# Mutating a minibinder against an Apple domain-containing protein

The target was an Apple domain-containing protein from Euteleosteomorpha.

Target sequence: MDLYKTTFLLGTLLSAVSAVVLDEYAKTEGAWILSLVKREYSVGTVLECAIKCNIEPAFTCRSFMYVEKDQECLTIPANGKIESVLRRTSTSLYEKKGKS

Starting minibinder: DEEIKEDFKEIVRIIRKNAEEMPEYKPYAKELIRLAKRFLKKIAEERPKLPREEFIQDILDKTLAEFQRRLAQ

Predicted complex (target, then binder):
């Protein structure tokens, strides 16, 4: 396997893993949920933030917010069914599907 | 003053909603509200420069941090 084919296959596998994990979430661009309870993490990618929400030990994570320019991940126990979704242009909101 | 009252009403609503959804906080909603009121009064005197949503989130963050600190004592 030459370097070109190996790099292409790894990139395809990473994209597939990312798509599988993120398929659990419904994305809303430019959105934020005010929350009393949340955890903050510095992560470089949305995938890493989704993993933080999936494994959150402090509470049942229903959503996360990601601020790409700051590489800031915020996990929260609320979603748009529980709280109002507000506009915030620098932030993407991801809500777990099937959570109430 | 009117602005602060509206901010407080929103903070109270969020605290009550979160406490209802999280049984570990449900018995403490009134204490959380009292703490939030103190932070709101203190920070409003310092004239916050944040958009309303960021200001409200800052109050919520400080309130929970103080509540958790008191529980750890």
């Amino acid at each position: 396997m030459d370097l070109y084919k190996t790099t292409f296959l790894l990139g395809t596998l990473l994209s597939a893993v990312s798509a599988v994990v993120l398929d659990e979430y419904a994305k809303t661009e430019g959105a934020w949920i005010l929350s009393l309870v949340k955890r903050e993490y510095s992560v470089g990618t949305v995938l890493e933030c989704a993993i933080k929400c999936n494994i959150e030990p402090a509470f049942t994570c229903r959503s996360f917010m990601y601020v790409e320019k700051d590489q800031e991940c915020l996990t929260i126990p609320a979603n748009g069914k529980i709280e109002s979704v507000l506009r915030r242009t620098s932030t993407s909101l991801y809500e777990k599907k099937g959570k109430s | 003053d009117e602005e602060i009252k509206e901010d407080f009403k929103e903070i109270v609503r969020i605290i009550r909603k979160n406490a209802e959804e999280m049984p570990e906080y449900k018995p403490y909603a009134k204490e959380l509200i009292r703490l939030a009121k103190r932070f709101l009064k203190k920070i409003a005197e310092e004239r916050p420069k944040l958009p309303r949503e960021e200001f409200i989130q800052d109050i919520l963050d400080k309130t929970l941090a103080e509540f958790q600190r008191r529980l750890a004592q």

All structures and binding effects here came from computed models of the complex and their assessed interfaces, not from measurement.

## 1. L32I

L32I left predicted binding about the same. The binder's Leu32, in helix 2, only grazed the target's Leu36, and isoleucine did likewise. Moving the branch point of a hydrophobic side chain probably mattered little at such a marginal contact. The starting design remained the parent.

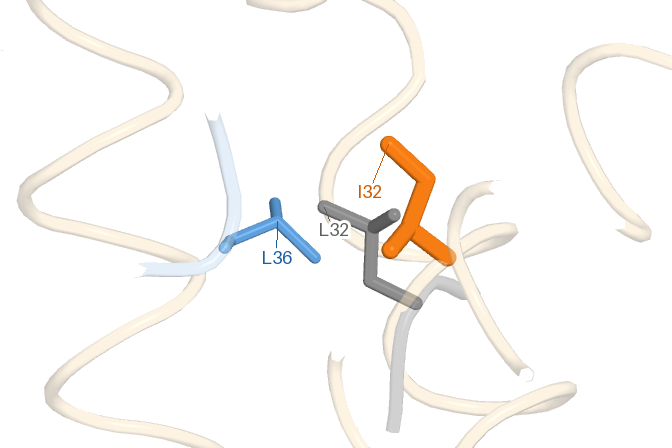
L32I near the target's Leu36, with the old side chain in gray, the new one in orange and target residues in blue. The close-ups each come from a single predicted structure, whose polar contacts are dashed; the discussion ignores those that don't recur across predictions.

## 2. Y25R

With Y25R, predicted binding was weaker, and the mutation was dropped. The binder's Tyr25, in a loop, had rested against the target's Val37, whereas the mutant could not be placed reliably. A flexible, charged arginine is plausibly a poor substitute for an aromatic ring over a nonpolar side chain.

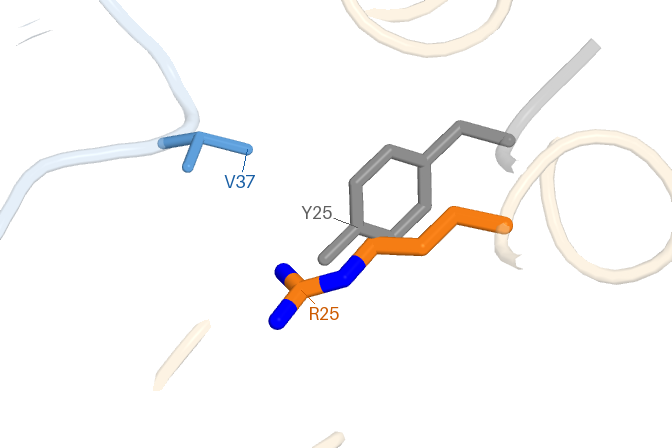
Y25R beside the target's Val37.

## 3. M22S

M22S was expected neither to help nor to hurt. The binder's loop residue Met22 lay against the target's Val37, and the much smaller serine kept that contact. The length of methionine therefore seemed dispensable here, but with nothing gained, the parent stayed.

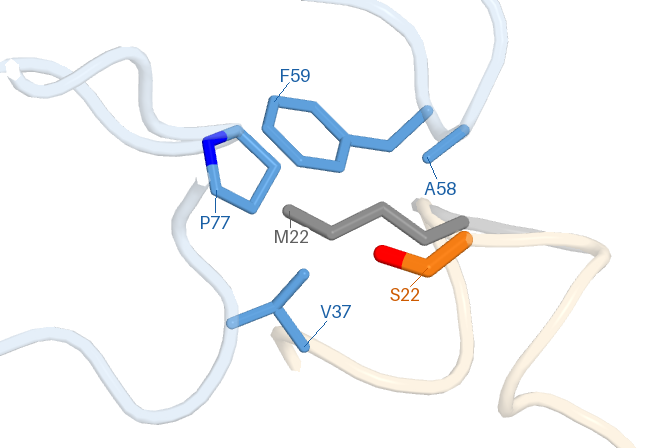
M22S with the target's Val37, Ala58, Phe59 and Pro77, the old binder laid onto the new pose.

## 4. M22S/E53M

The M22S/E53M mutant was far less likely to bind, by the model, and had no dependable docked position. In the parent, Met22 met the target's Val37, while Glu53 in helix 3 only brushed the target's Leu34 and Leu86. Since M22S alone had been harmless, suspicion fell on E53M or the combination, though those faint contacts did not explain so large a loss.

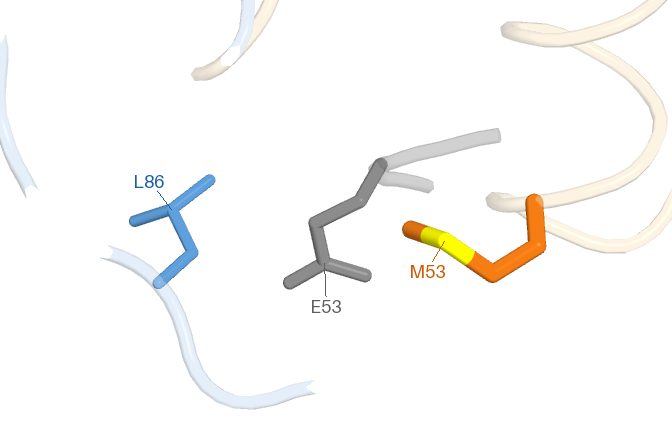
E53M near the target's Leu86, with the mutant laid onto the parent's pose.

## 5. I15F/I56K

I15F/I56K was predicted to destabilize the complex severely. The binder's Ile15 in helix 1 had contacted the target's Leu36, and its Ile56 in helix 3 the target's Leu34. The mutant's placement was uncertain. Phenylalanine may have crowded one leucine, and lysine put a charge where the other had a hydrophobic partner, but the two effects could not be separated.

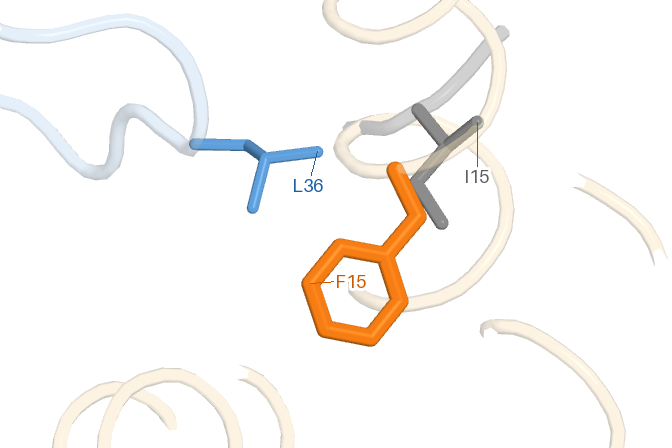
I15F next to the target's Leu36.

## 6. E53L

E53L made predicted binding much weaker, leaving no trustworthy model of the complex. Leucine might have looked a natural match for the target's Leu34 and Leu86, which the binder's Glu53 lightly touched. Yet both hydrophobic replacements had now fared badly, this one unaccompanied. The glutamate's charge or polarity may have mattered in a way its contacts did not reveal.

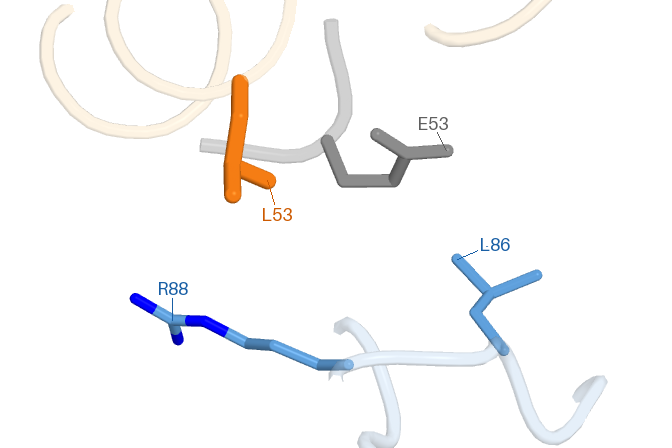
E53L with the target's Leu86 and Arg88, the mutant superimposed on the parent's pose.

## 7. Q57L

Q57L was expected to hurt badly. From helix 3, the binder's Gln57 had nestled against the target's Trp32, Leu34 and Lys38 and hydrogen-bonded to the backbone of its Ser35. The mutant found no convincing binding position. Leucine's side chain cannot form hydrogen bonds, which suggested that this spot needed a polar tip as well as bulk.

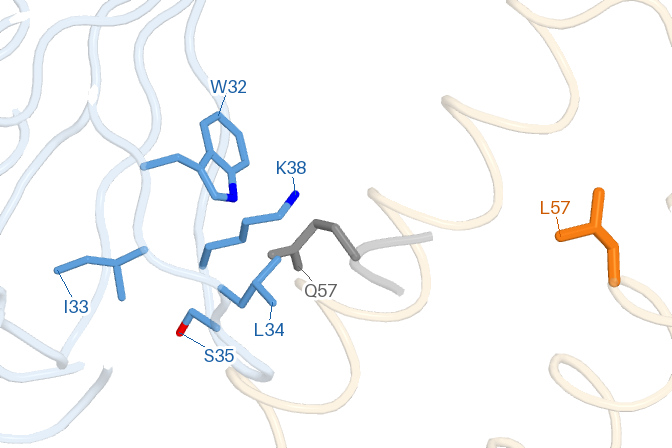
Q57L among the target's Trp32, Leu34, Ser35 and Lys38, with the mutant laid onto the parent's pose.

## 8. I14H

By the model, I14H made the binder far less likely to bind. Its Ile14, in helix 1, had sat against the target's Leu34, and with histidine the docking became unreliable. A flat, polar ring probably could not reproduce the fit between two aliphatic side chains.

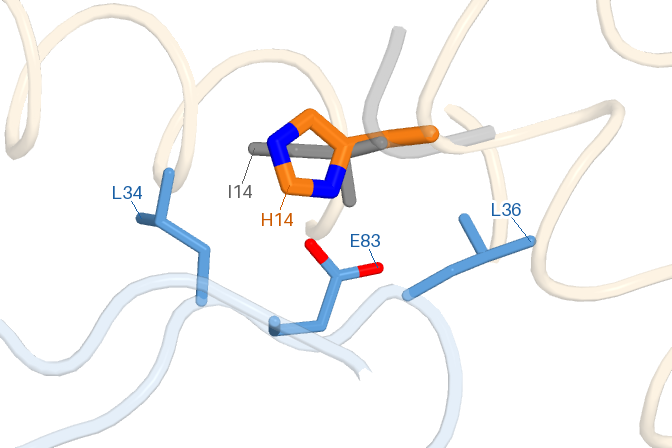
I14H with the target's Leu34, Leu36 and Glu83.

## 9. L60Y

Predicted binding fell sharply with L60Y. The binder's Leu60, in helix 3, had leaned on the target's Leu36, but the tyrosine mutant gave no credible arrangement of the two chains. A rigid, hydroxyl-bearing ring may have been too large for the space beside this target loop.

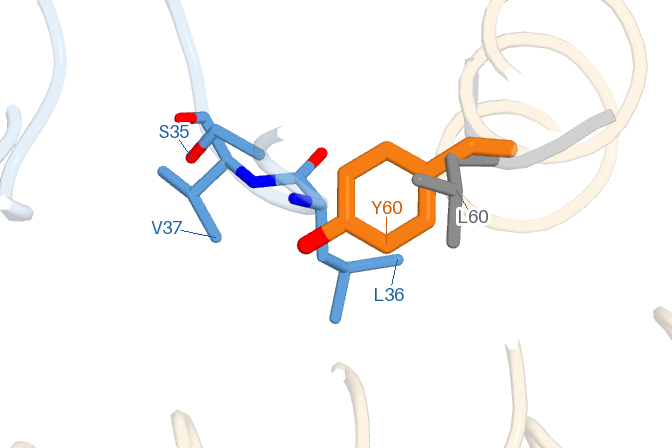
L60Y by the target's Ser35, Leu36 and Val37, with the mutant overlaid on the parent's pose.

## 10. I14Y/Y25F

I14Y/Y25F was predicted to destabilize the complex greatly, and the model could not settle on a pose. The mutations altered the binder's contacts with the target's Leu34 and Val37, respectively. Another ring at position 14 fitted the pattern of I14H, but the loss of the binder's Tyr25 hydroxyl was never tested alone and could also have contributed.

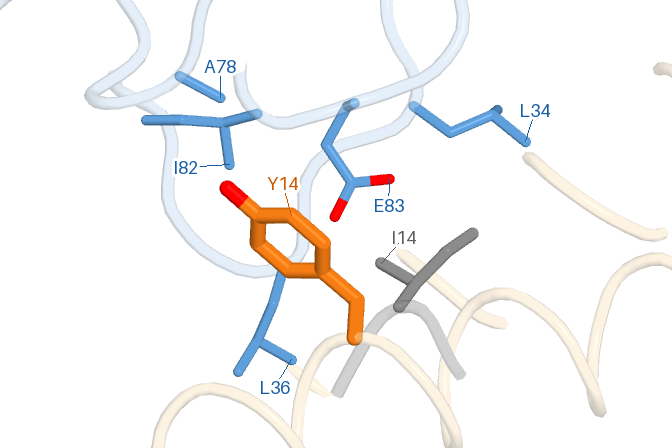
I14Y with the target's Leu34, Leu36, Ile82 and Glu83, the mutant laid onto the parent's pose.

## 11. I14F/K17E

For I14F/K17E, predicted binding was far weaker. In helix 1 of the parent, Ile14 met the target's Leu34 and Lys17 its Ile82; the mutant's position was too uncertain to read contacts from. Even a nonpolar ring might have fitted poorly at position 14, and the binder's new Glu17 might have been repelled by the target's Glu83. Neither explanation was isolated.

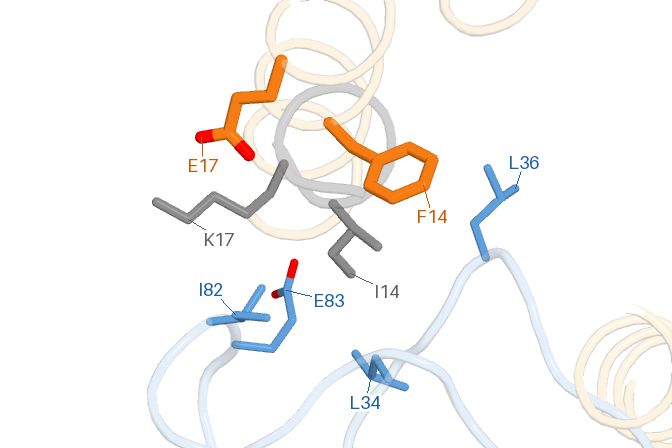
I14F/K17E facing the target's Leu34, Leu36, Ile82 and Glu83, with the mutant superimposed on the parent's pose.

## 12. L60M

L60M made no real difference to predicted binding. Methionine kept the contact that the binder's Leu60 had with the target's Leu36 and also reached its Leu34 and Ser35. A flexible chain apparently fitted where tyrosine had not, but touching more of the target brought no advantage. The starting design was still the parent.

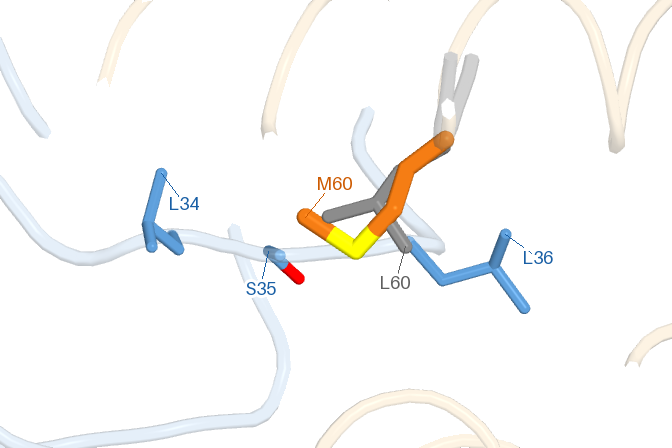
L60M against the target's Leu34, Ser35 and Leu36.

## 13. L64H

L64H was predicted to stabilize the complex. The binder's Leu64, in helix 3, had scarcely reached the target's Leu36, whereas histidine pressed against it. The binder's Leu32 now made proper contact with that leucine too. The gain plausibly came from enclosing it more fully, with a ring whose polar nitrogens also suit the neighborhood of a loop backbone. This mutant became the parent.

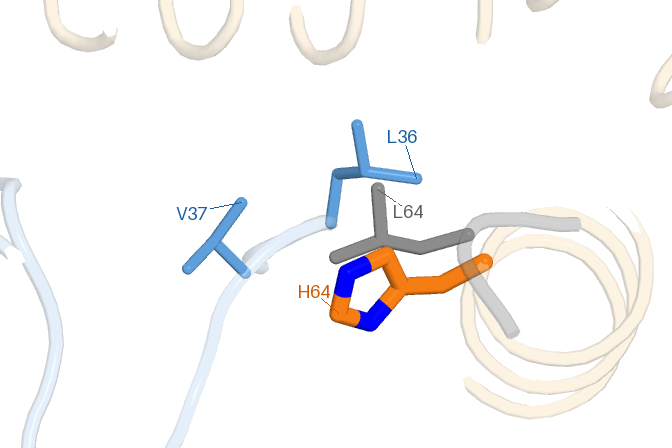
L64H beside the target's Leu36 and Val37.

## 14. K17N

Predicted binding was stronger with K17N. The binder's Lys17 had rested on the target's Ile82. Asparagine preserved that contact, and also lay against the target's Glu83 and hydrogen-bonded to it. A short, neutral amide may have been better positioned for this loop than a long, mobile lysine, despite giving up a positive charge near a glutamate. K17N was carried forward with L64H.

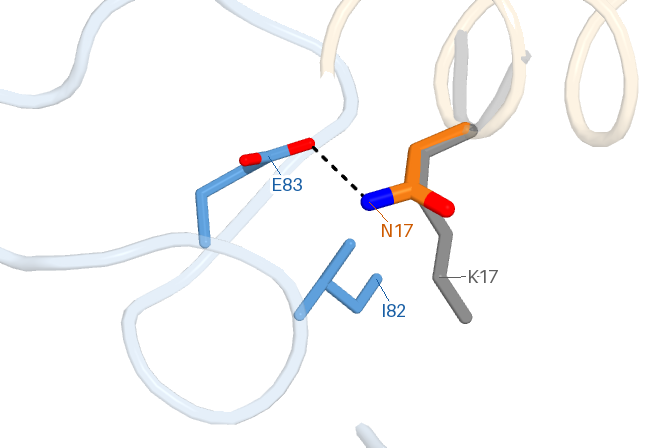
K17N with the target's Ile82 and Glu83.

## 15. E21L/Q57E

The E21L/Q57E mutant was more likely to bind, by the model. In helix 1, the binder's Glu21 had formed a salt bridge with the target's Arg62. Leucine traded this for nonpolar contact with the target's Pro77, Ala78 and Ile82.

At binder position 57, glutamate kept the parent's hydrogen bond to the target's Trp32 and contact with its Leu34. It lost the hydrogen bond to the target's Ser35 backbone but formed salt bridges with its Lys38 and Arg88. Elsewhere, the binder's Asn17 gained a hydrogen bond to the backbone of the target's Ile82, and the binder's Leu60 lost contact with the target's Ser35.

Each mutation made chemical sense, one covering a hydrophobic patch and the other pairing with positive charges, but neither could be credited alone. Both joined the parent.

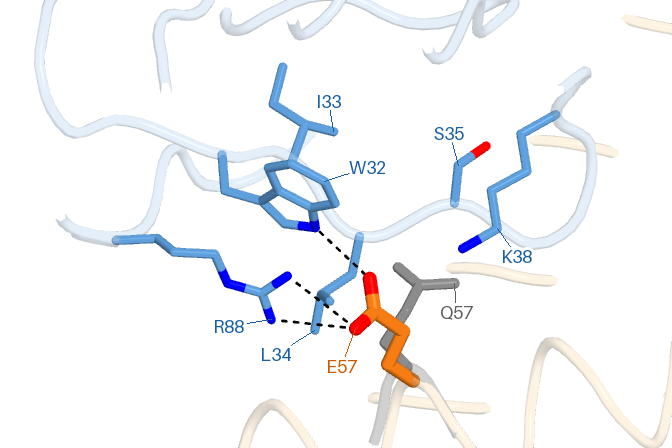
Q57E among the target's Trp32, Leu34, Ser35, Lys38 and Arg88.

## 16. I15L/L60M

I15L/L60M was expected to hurt considerably. The binder's Leu15 and Met60 both still touched the target's Leu36, as their predecessors had, although the binder's Glu57 lost its hydrogen bond to the target's Trp32. These modest changes did not readily account for the size of the drop. L60M had been neutral in an earlier parent, so I15L, the pairing or the new background could have been responsible. The pair was discarded.

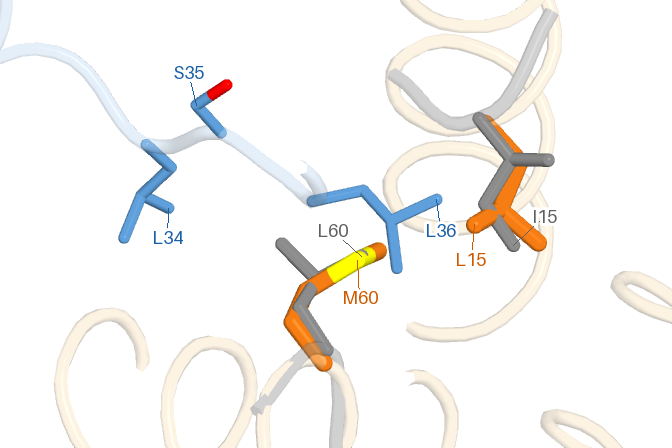
I15L/L60M around the target's Leu34, Ser35 and Leu36.

## 17. L21I/M22P

With L21I/M22P, predicted binding became much weaker and the docking doubtful. The parent's Leu21 had covered the target's Pro77, Ala78 and Ile82, and its Met22 the target's Val37 and Phe59. Because serine had been tolerated at position 22, losing methionine seemed an insufficient explanation. Proline's constrained backbone or isoleucine's branching may have distorted the end of helix 1 and the following loop.

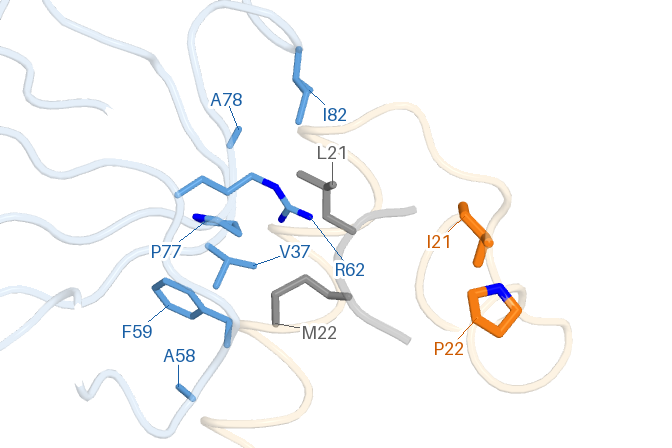
L21I/M22P with the target's Val37, Phe59, Pro77, Ala78 and Ile82, the mutant laid onto the parent's pose.

## 18. A29L

A29L left the binder about as likely to bind, by the model. Neither alanine nor leucine at this helix 2 position made a persistent contact with the target, so the extra bulk presumably had nothing to offer the interface. The parent was retained.

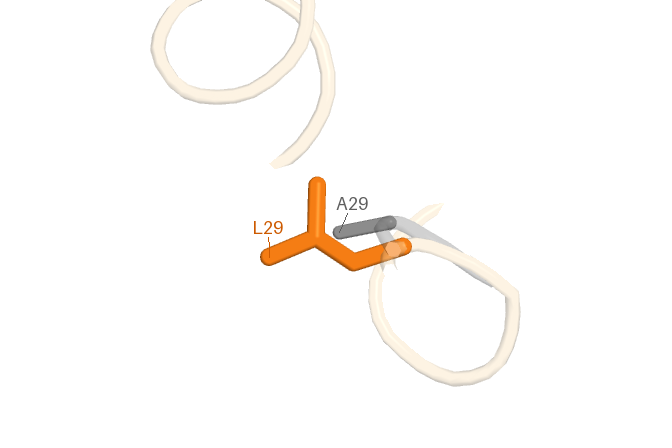
A29L, with no target residue close enough to be drawn.

## The best design and what the target wanted

The best design was K17N/E21L/Q57E/L64H. Its predicted binding was far stronger than the starting design's, and its interface was modelled with confidence.

Final sequence: DEEIKEDFKEIVRIIRNNAELMPEYKPYAKELIRLAKRFLKKIAEERPKLPREEFIEDILDKTHAEFQRRLAQ

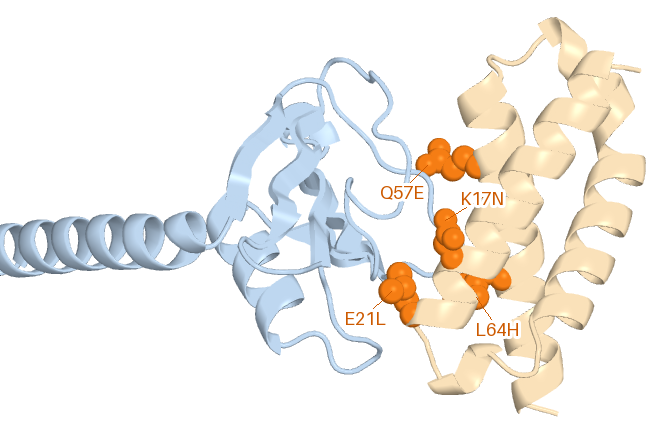
The final complex, with the target in pale blue, the binder in pale orange and the side chains that differ from the start as orange spheres.

The predictions favored a close hydrophobic fit around the target loop carrying Leu34, Leu36 and Val37. The binder's Ile14 and Ile56 met the first of these, its Ile15, Leu32 and Leu60 the second, and its Met22 and Tyr25 the third. The binder's His64 touched the target's Leu36 and Val37 and, like the binder's Asn18, hydrogen-bonded to that loop's backbone.

Around this core, the models favored a short amide at binder position 17 for the target's Ile82 and Glu83. As a pair, they also favored leucine at 21 for the target's Pro77, Ala78 and Ile82, and glutamate at 57 for its Trp32, Lys38 and Arg88. The binder's Arg13 and Asp61 supplied further salt bridges, to the target's Glu83 and Lys38, respectively.

The predictions argued against rings at binder position 14, tyrosine at 60, arginine at 25 and hydrophobic replacements at 53 or 57. Changes to the binder's Ile15 and Ile56, and proline at 22, fared badly only in double mutants, so those warnings were less certain.